Q: The target is a bacterial DUF5655 domain-containing protein: MKSETEQALNAFIEEWQDTSATNKKIFVHFKDYLNHKEGVLLDFIARPGLTYSLRGVHKAQKDKDLFVMVDVIEDATRWLSICFYGNMITDPEERGDFVPGGLLGEDAVCFDLEEQDDALVTYIETRLDEAWLNASSK

The starting nanobody is: QGQLVESGGGLVQPGGSLRLSCADAGDKSVPYSLAWYRQAPGKERELVARIGVLGKLEYADFVKGRFTISRDNAKSTLYLQMNSLKPEDTAMYYCARRVYGDIRIAYWGQGTRVTVSA

A model of the two together, with the target as the first chain:
Amino acid sequence: MKSETEQALNAFIEEWQDTSATNKKIFVHFKDYLNHKEGVLLDFIARPGLTYSLRGVHKAQKDKDLFVMVDVIEDATRWLSICFYGNMITDPEERGDFVPGGLLGEDAVCFDLEEQDDALVTYIETRLDEAWLNASSK
Amino acid sequence: QGQLVESGGGLVQPGGSLRLSCADAGDKSVPYSLAWYRQAPGKERELVARIGVLGKLEYADFVKGRFTISRDNAKSTLYLQMNSLKPEDTAMYYCARRVYGDIRIAYWGQGTRVTVSA
Repeated sequence: MKSETEQALNAFIEEWQDTSATNKKIFVHFKDYLNHKEGVLLDFIARPGLTYSLRGVHKAQKDKDLFVMVDVIEDATRWLSICFYGNMITDPEERGDFVPGGLLGEDAVCFDLEEQDDALVTYIETRLDEAWLNASSK
Repeated sequence: QGQLVESGGGLVQPGGSLRLSCADAGDKSVPYSLAWYRQAPGKERELVARIGVLGKLEYADFVKGRFTISRDNAKSTLYLQMNSLKPEDTAMYYCARRVYGDIRIAYWGQGTRVTVSA
């Protein structure tokens, strides 16, 4: 049986208007990608009218509450902000924003997706794999 | 009214220049980025230029060196210097602030209209 959190997440996706269909597809892609990773639990916090925060948590984590945050920002057109702890990933092409204290009080690297960018999506997937591996090894 | 107030728009001939201003009264204690967006009739809002959290500058490809984003922290004001204006630059121009606390929030101004025509 799925958690109440996953049920709320699915309800949010179902109610998402298609005014930003590309960003909806990208969000669902990252949700499914996380959901299929070994040891991952999803957390979801809805703040209607502001943000909808999807969080990937690995069961092995002791020191952190998540390994990735995938936020939907409510705006004229919804867009995505994907944040990692800075010490869990590399950013070799410097495509992210370094944000001091930007993830639960710790330094973060964040990637904003406003429009279709397949290269950036693939780049973020590699960062996600790095963070997941880091979180899975403790 | 919002925390962001744009000014400086108007009617200008092709090849002309305008300087847009955005008064930003927002809280500086939380990491943030600043940007200019525009929306032409019948098109979606699009990024023009951005100053990232640590000051990295980004420009849309269509800018091609014609526009310069800057800020004056003492005056809490964001600027967009627009040179070599073309009719295709006709749009509403919006100032935006993205805040990167525990809650990601975007704030928008009301916009200032730029019309480029003979």

A: All structures and outcomes here are computed predictions, not experimental measurements.

Q: Numbering each chain sequentially, how does the binder fare with L54D+R104P?

A: It ranks far better and becomes the template. In CDR3, Pro104 gives up arginine's hydrogen bond to the target's Gly102 backbone, but keeps the packing against Asp71 and Ile73 and adds Thr51. In CDR2, Asp54 loses leucine's contact with target Phe98 and Pro100 and sits near the like-charged Asp97. That looks unfavorable, so proline is the likelier benefit, though neither replacement is isolated.

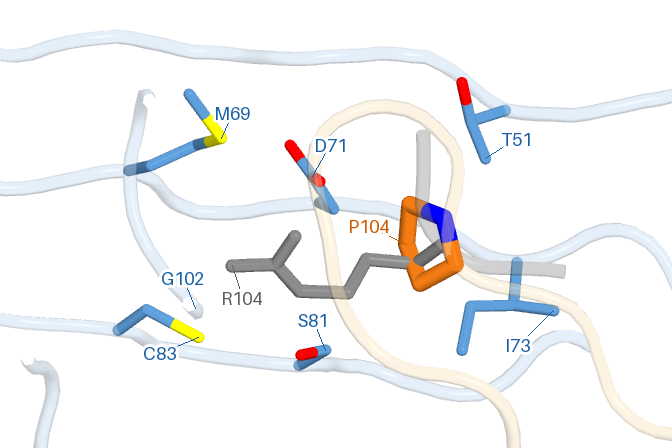
R104P, with the old side chain gray, the new one orange, and target residues including Thr51, Asp71 and Ile73 blue. Throughout, dashed lines are the polar contacts of just the one model drawn; only those that persist from model to model count as bonds in the text.

Q: What does P31W do in CDR1?

A: This candidate ranks far worse. Pro31 rests against target Val99, and with tryptophan there is no reliably predicted complex. The large ring may not fit, or the loop may need proline's rigidity.

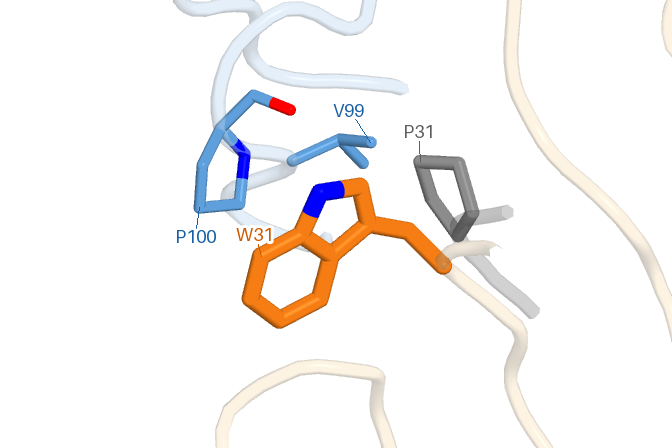
P31W beside target Val99 and Pro100.

Q: And D54L+Y100F+G101S?

A: It ranks worse. Leu54 regains target Phe98 and Pro100, while Ser101 in CDR3 makes no stable contact. Phe100 still lies against target Val99 and Cys110 but lacks the hydroxyl that bonds to Asp97, a plausible cost.

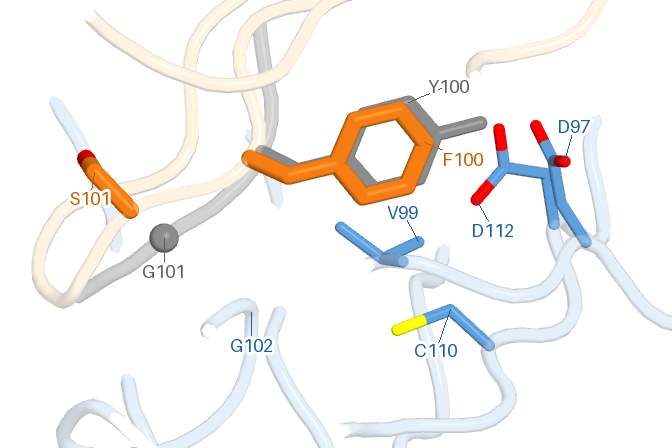
Y100F+G101S near target Asp97, Val99, Gly102 and Cys110.

Q: How about P31I+K56Y?

A: The pair ranks far worse, and the binder cannot be placed with confidence. It removes both the proline on target Val99 and the CDR2 lysine that hydrogen-bonds to the backbone of target Glu94 and Gly96. Either could matter.

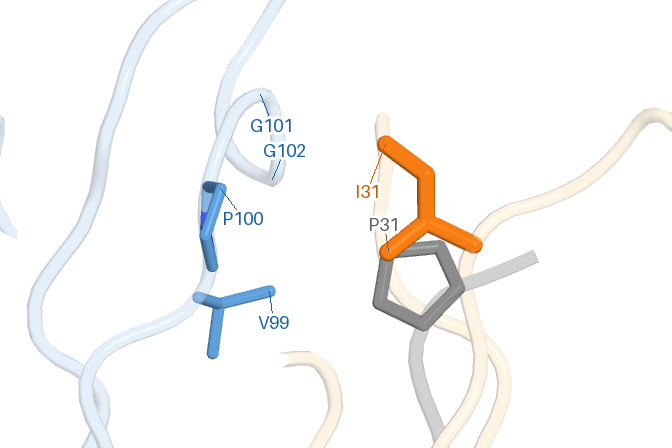
P31I with target Val99 and Pro100.

Q: What comes of V53M+D102N+P104I?

A: A far worse ranking. Met53 gains packing against target Asp97 and Val99, but Asn102 only grazes target Leu104, which aspartate lay against. Ile104 keeps target Ile73 while losing Thr51 and Asp71, suggesting that hydrophobicity cannot substitute for proline's shape.

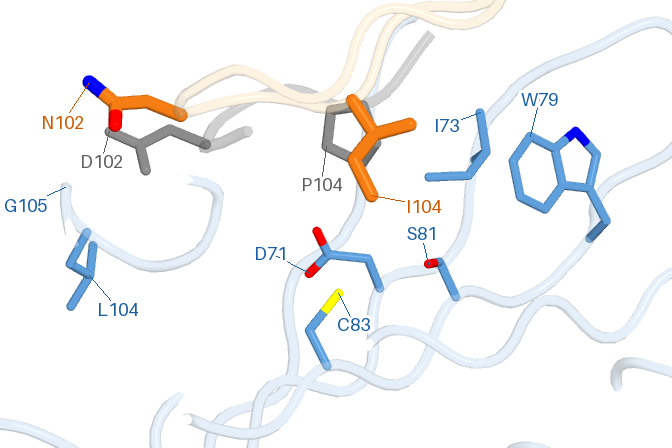
P104I+D102N among target Asp71, Ile73 and Leu104.

Q: Where does R50H+K56F+R98D rank?

A: Far worse, with no dependable binding arrangement. In the template, Arg50 pairs with target Asp97, Lys56 bonds to the target backbone, and Arg98 pairs with target Asp112 while contacting Ile73, Trp79 and Ser81. Removing three positive charges and adding a negative one probably suits this acidic surface poorly.

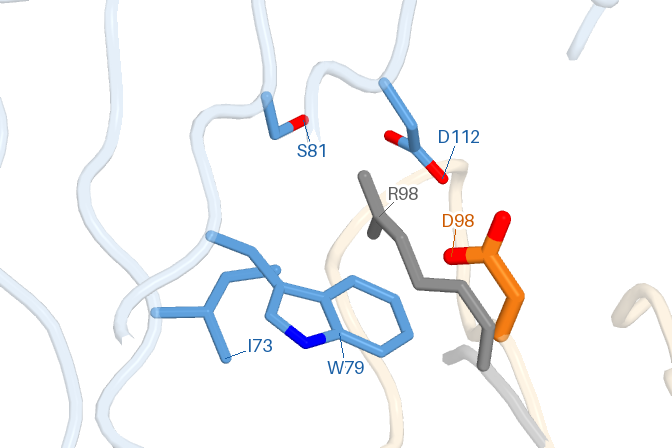
R98D laid onto the template's pose, near target Trp79, Ser81 and Asp112.

Q: What about R50T+D54S?

A: It ranks far worse, and its position on the target is uncertain. Serine removes a negative charge near target Asp97, which should be harmless, so suspicion falls on losing Arg50's salt bridge to that residue.

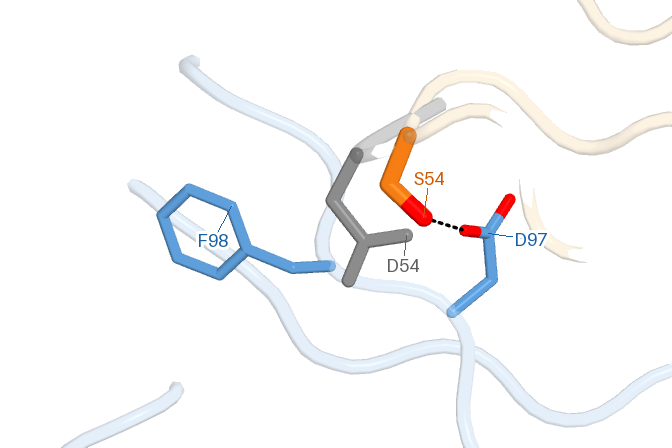
D54S next to target Asp97 and Phe98.

Q: How does P31L+R50H+Y100F compare?

A: This one also ranks far worse, without a trustworthy complex to inspect. It removes the binder's salt bridge and hydrogen bond to target Asp97, plus the proline against Val99. Their shares cannot be separated.

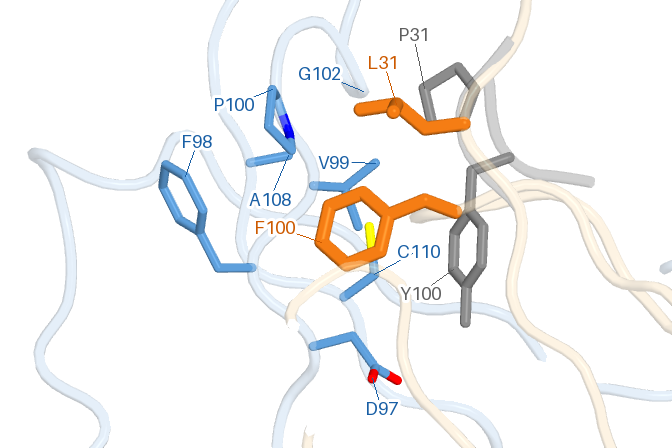
Y100F+P31L laid onto the template's pose, by target Asp97, Val99 and Cys110.

Q: And G101A+I103R?

A: The candidate ranks far worse and has no convincing placement. Ile103 normally leans on target Arg47 and Leu50, so arginine there could meet charge repulsion. Alanine might also restrict a backbone turn that glycine allows.

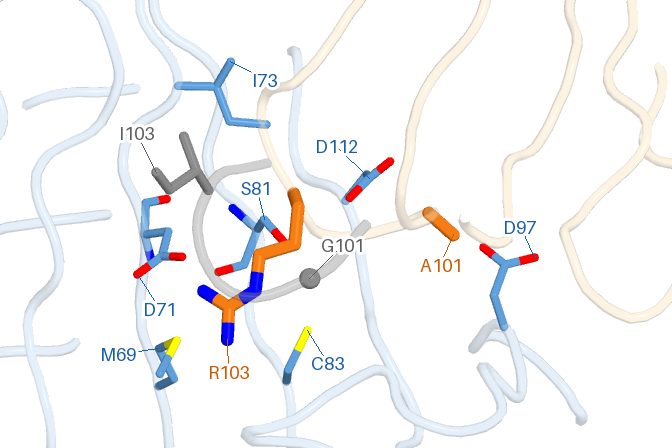
I103R+G101A laid onto the template's pose, with target Asp71, Ile73 and Asp97.

Q: What happens with K56R+D102P+P104Q?

A: It ranks worse. Arg56 loses lysine's bonds to the target backbone, and Pro102 leaves target Leu104. Gln104 trades proline's packing for hydrogen bonds to target Thr51, Asp71 and Ser81, which apparently do not offset the combined losses.

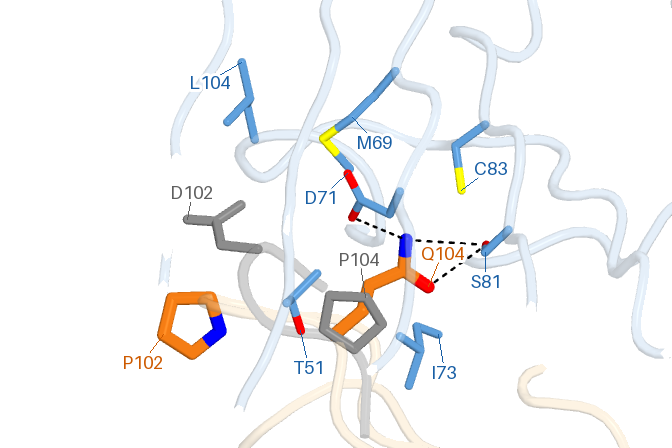
P104Q+D102P near target Thr51, Asp71, Ser81 and Leu104.

Q: How does G101T+P104A+A106K do?

A: It ranks worse than the template. Lys106 stays against target Trp79 and adds a salt bridge to Glu114, while Thr101 finds no lasting partner. Ala104 retains only target Ile73, so lost packing may outweigh the new charge pair.

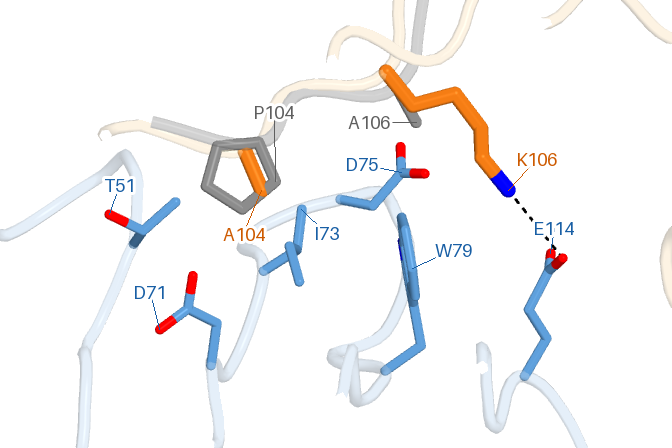
P104A+A106K with target Ile73, Trp79 and Glu114.

Q: What about S33R+D54L+I105K?

A: This candidate ranks better, and all three replacements carry forward. Where Ser33 had no stable contact, Arg33 reaches from CDR1 to form salt bridges with target Asp97, Asp112 and Glu114, although binder Arg50 loses its own bridge to Asp97. Leu54 again covers target Phe98 and Pro100, and Lys105 hardly meets the target. Charge matching and restored hydrophobic packing are both plausible contributors.

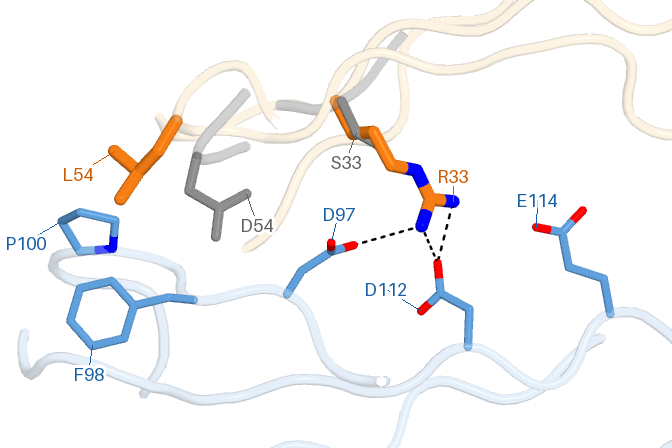
S33R+D54L among target Asp97, Phe98, Pro100, Asp112 and Glu114.

Q: On that template, what does R33S+I103F do?

A: It ranks far worse. Serine gives up all three salt bridges, though binder Arg50 recovers target Asp97. Phe103 only brushes target Arg47, where isoleucine packed, and binder Pro104 loses target Asp71. This fits an important role for Arg33 without isolating it.

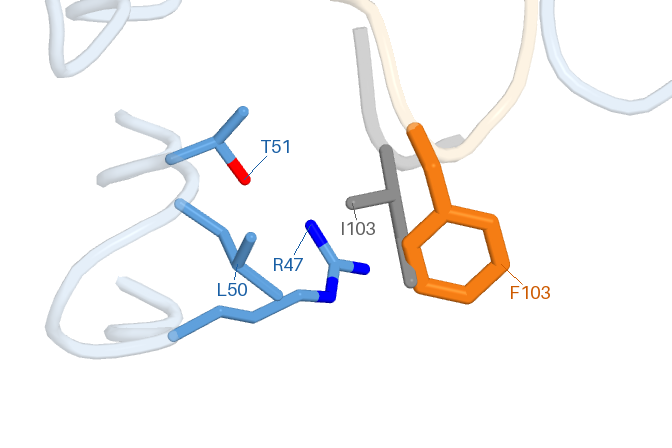
I103F beside target Arg47, Leu50 and Thr51.

Q: And G52F?

A: It ranks better and is the new template. Glycine has no consistent contact, whereas Phe52 reaches from CDR2 to lie against target Asp97. Binder Val53 and Tyr100 now pack there too, and Val53 adds a backbone hydrogen bond to it. The ring seems to fill unused space, enough to compensate for Arg33 losing target Asp97 and Ile103 losing target Arg47.

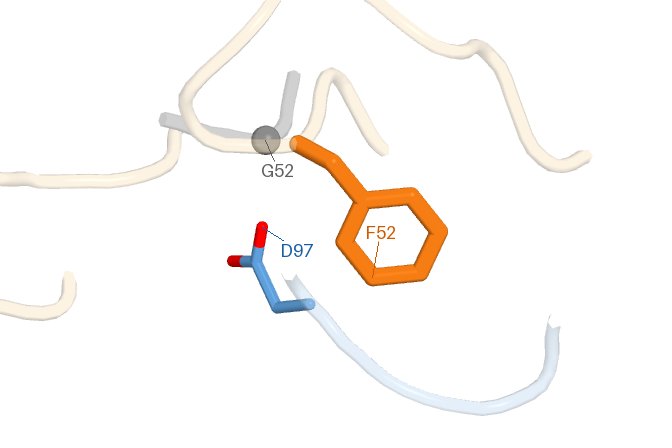
G52F next to target Asp97.

Q: How does P104F fare?

A: It ranks far worse than the template. Phe104 contacts target Asp71, Ile73 and Cys83 but loses Thr51, and binder Asp102 loses a backbone hydrogen bond to target Arg47. This lone replacement suggests that proline's compact ring both fits the site and shapes CDR3.

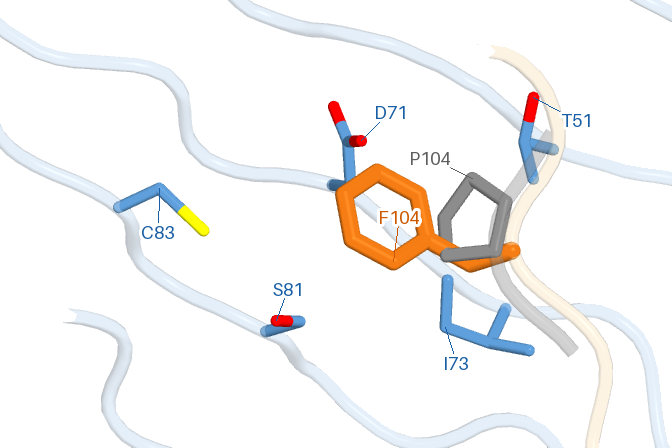
P104F with target Thr51, Asp71, Ile73 and Cys83.

Q: What is the effect of Y100M?

A: The candidate ranks worse. Methionine keeps target Val99 and Cys110 but loses both the packing and the hydrogen bond at Asp97, and nearby salt bridges rearrange. Hydrophobic contact seems to do only part of tyrosine's job, which also fits the candidates carrying phenylalanine here.

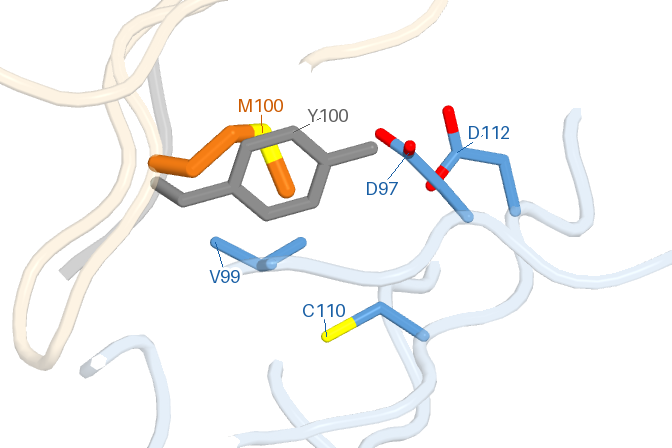
Y100M near target Asp97, Val99 and Cys110.

Q: Where does R33I+L54S+I103D land?

A: It ranks far worse, and the predicted complex is too uncertain to read new contacts from. Isoleucine cannot make Arg33's salt bridges to target Asp112 and Glu114. Serine replaces the leucine that covers target Phe98 and Pro100, and aspartate puts a charge where Ile103 rests on target Leu50. Each looks like a chemical mismatch, but none can be singled out.

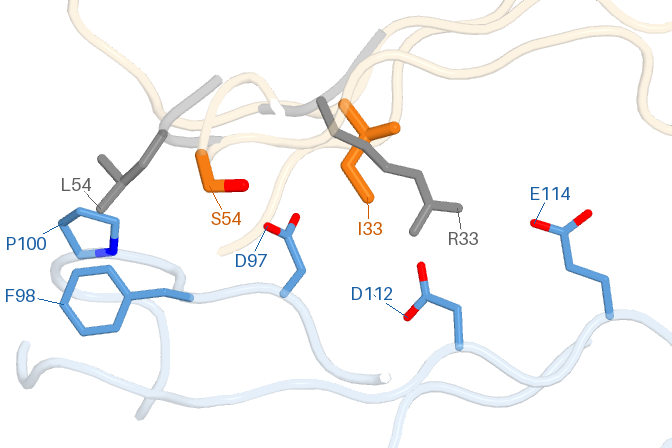
R33I+L54S with target Asp97, Phe98, Pro100, Asp112 and Glu114.

Q: And R33N+F52R+K105Q?

A: Together they rank worse. Arg52 keeps contact with target Asp97 and bonds to the Gly96 backbone, while Gln105 stays peripheral. Short, neutral Asn33 loses the salt bridges to target Asp112 and Glu114, the likeliest cost.

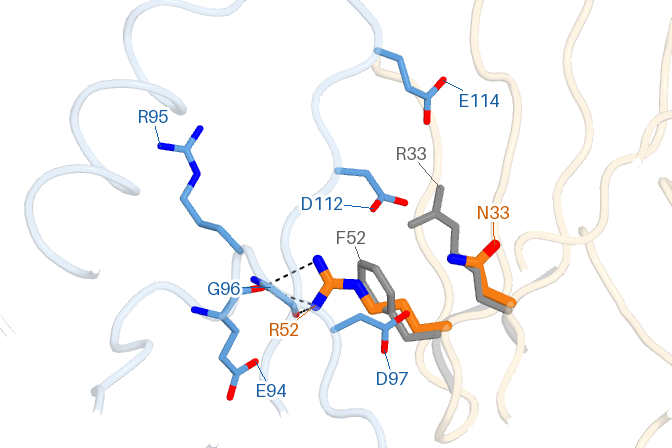
F52R+R33N near target Gly96, Asp97, Asp112 and Glu114.

Q: Which design ranks best overall?

A: The template reached with G52F, which ranks far better than the start and has a confidently predicted interface. It carries S33R+G52F+R104P+I105K, with position 54 back at its original leucine.

Its sequence is: QGQLVESGGGLVQPGGSLRLSCADAGDKSVPYRLAWYRQAPGKERELVARIFVLGKLEYADFVKGRFTISRDNAKSTLYLQMNSLKPEDTAMYYCARRVYGDIPKAYWGQGTRVTVSA

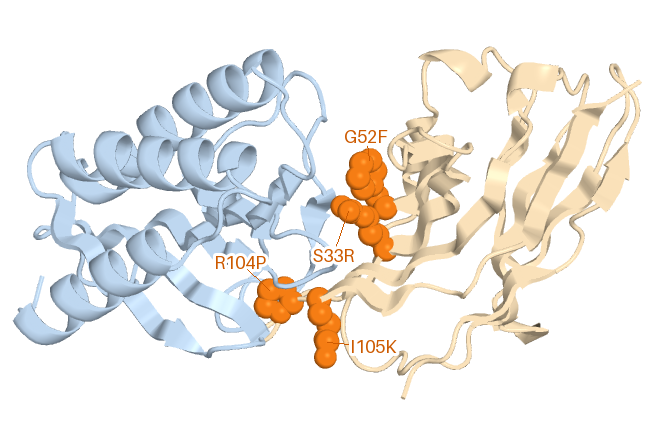
The whole final complex, with the target pale blue, the binder pale orange and the side chains that differ from the start as orange spheres.

Q: What does this target want from a binder?

A: The predictions favor long, positively charged side chains facing its acidic patch. In the best design, binder Arg33 pairs with target Asp112 and Glu114, Arg98 with target Asp112, and Arg50 with target Glu114, while Lys56 bonds to the target backbone at Glu94 and Gly96. Around target Asp97 they favor aromatic rings: phenylalanine at binder position 52, and tyrosine at 100, which supplies a hydrogen bond as well as packing against target Val99 and Cys110.

Elsewhere they favor nonpolar side chains of a fitting size. Binder Pro31 and Val53 rest on target Val99, Leu54 on target Phe98 and Pro100, Ile103 on target Leu50, and Pro104 on target Thr51, Asp71 and Ile73. From the framework, Tyr37 and Trp108 hydrogen-bond to target Glu114 and Asp75 respectively, though no candidate varies them. Binder Lys105 makes so little contact that its value is unclear.

The clearest things to avoid, each shown by a lone replacement, are a bulky aromatic in place of Pro31 or Pro104 and methionine in place of Tyr100. The predictions also disfavor removing the interface arginines or putting a charge at position 103, though that evidence comes only from combined replacements.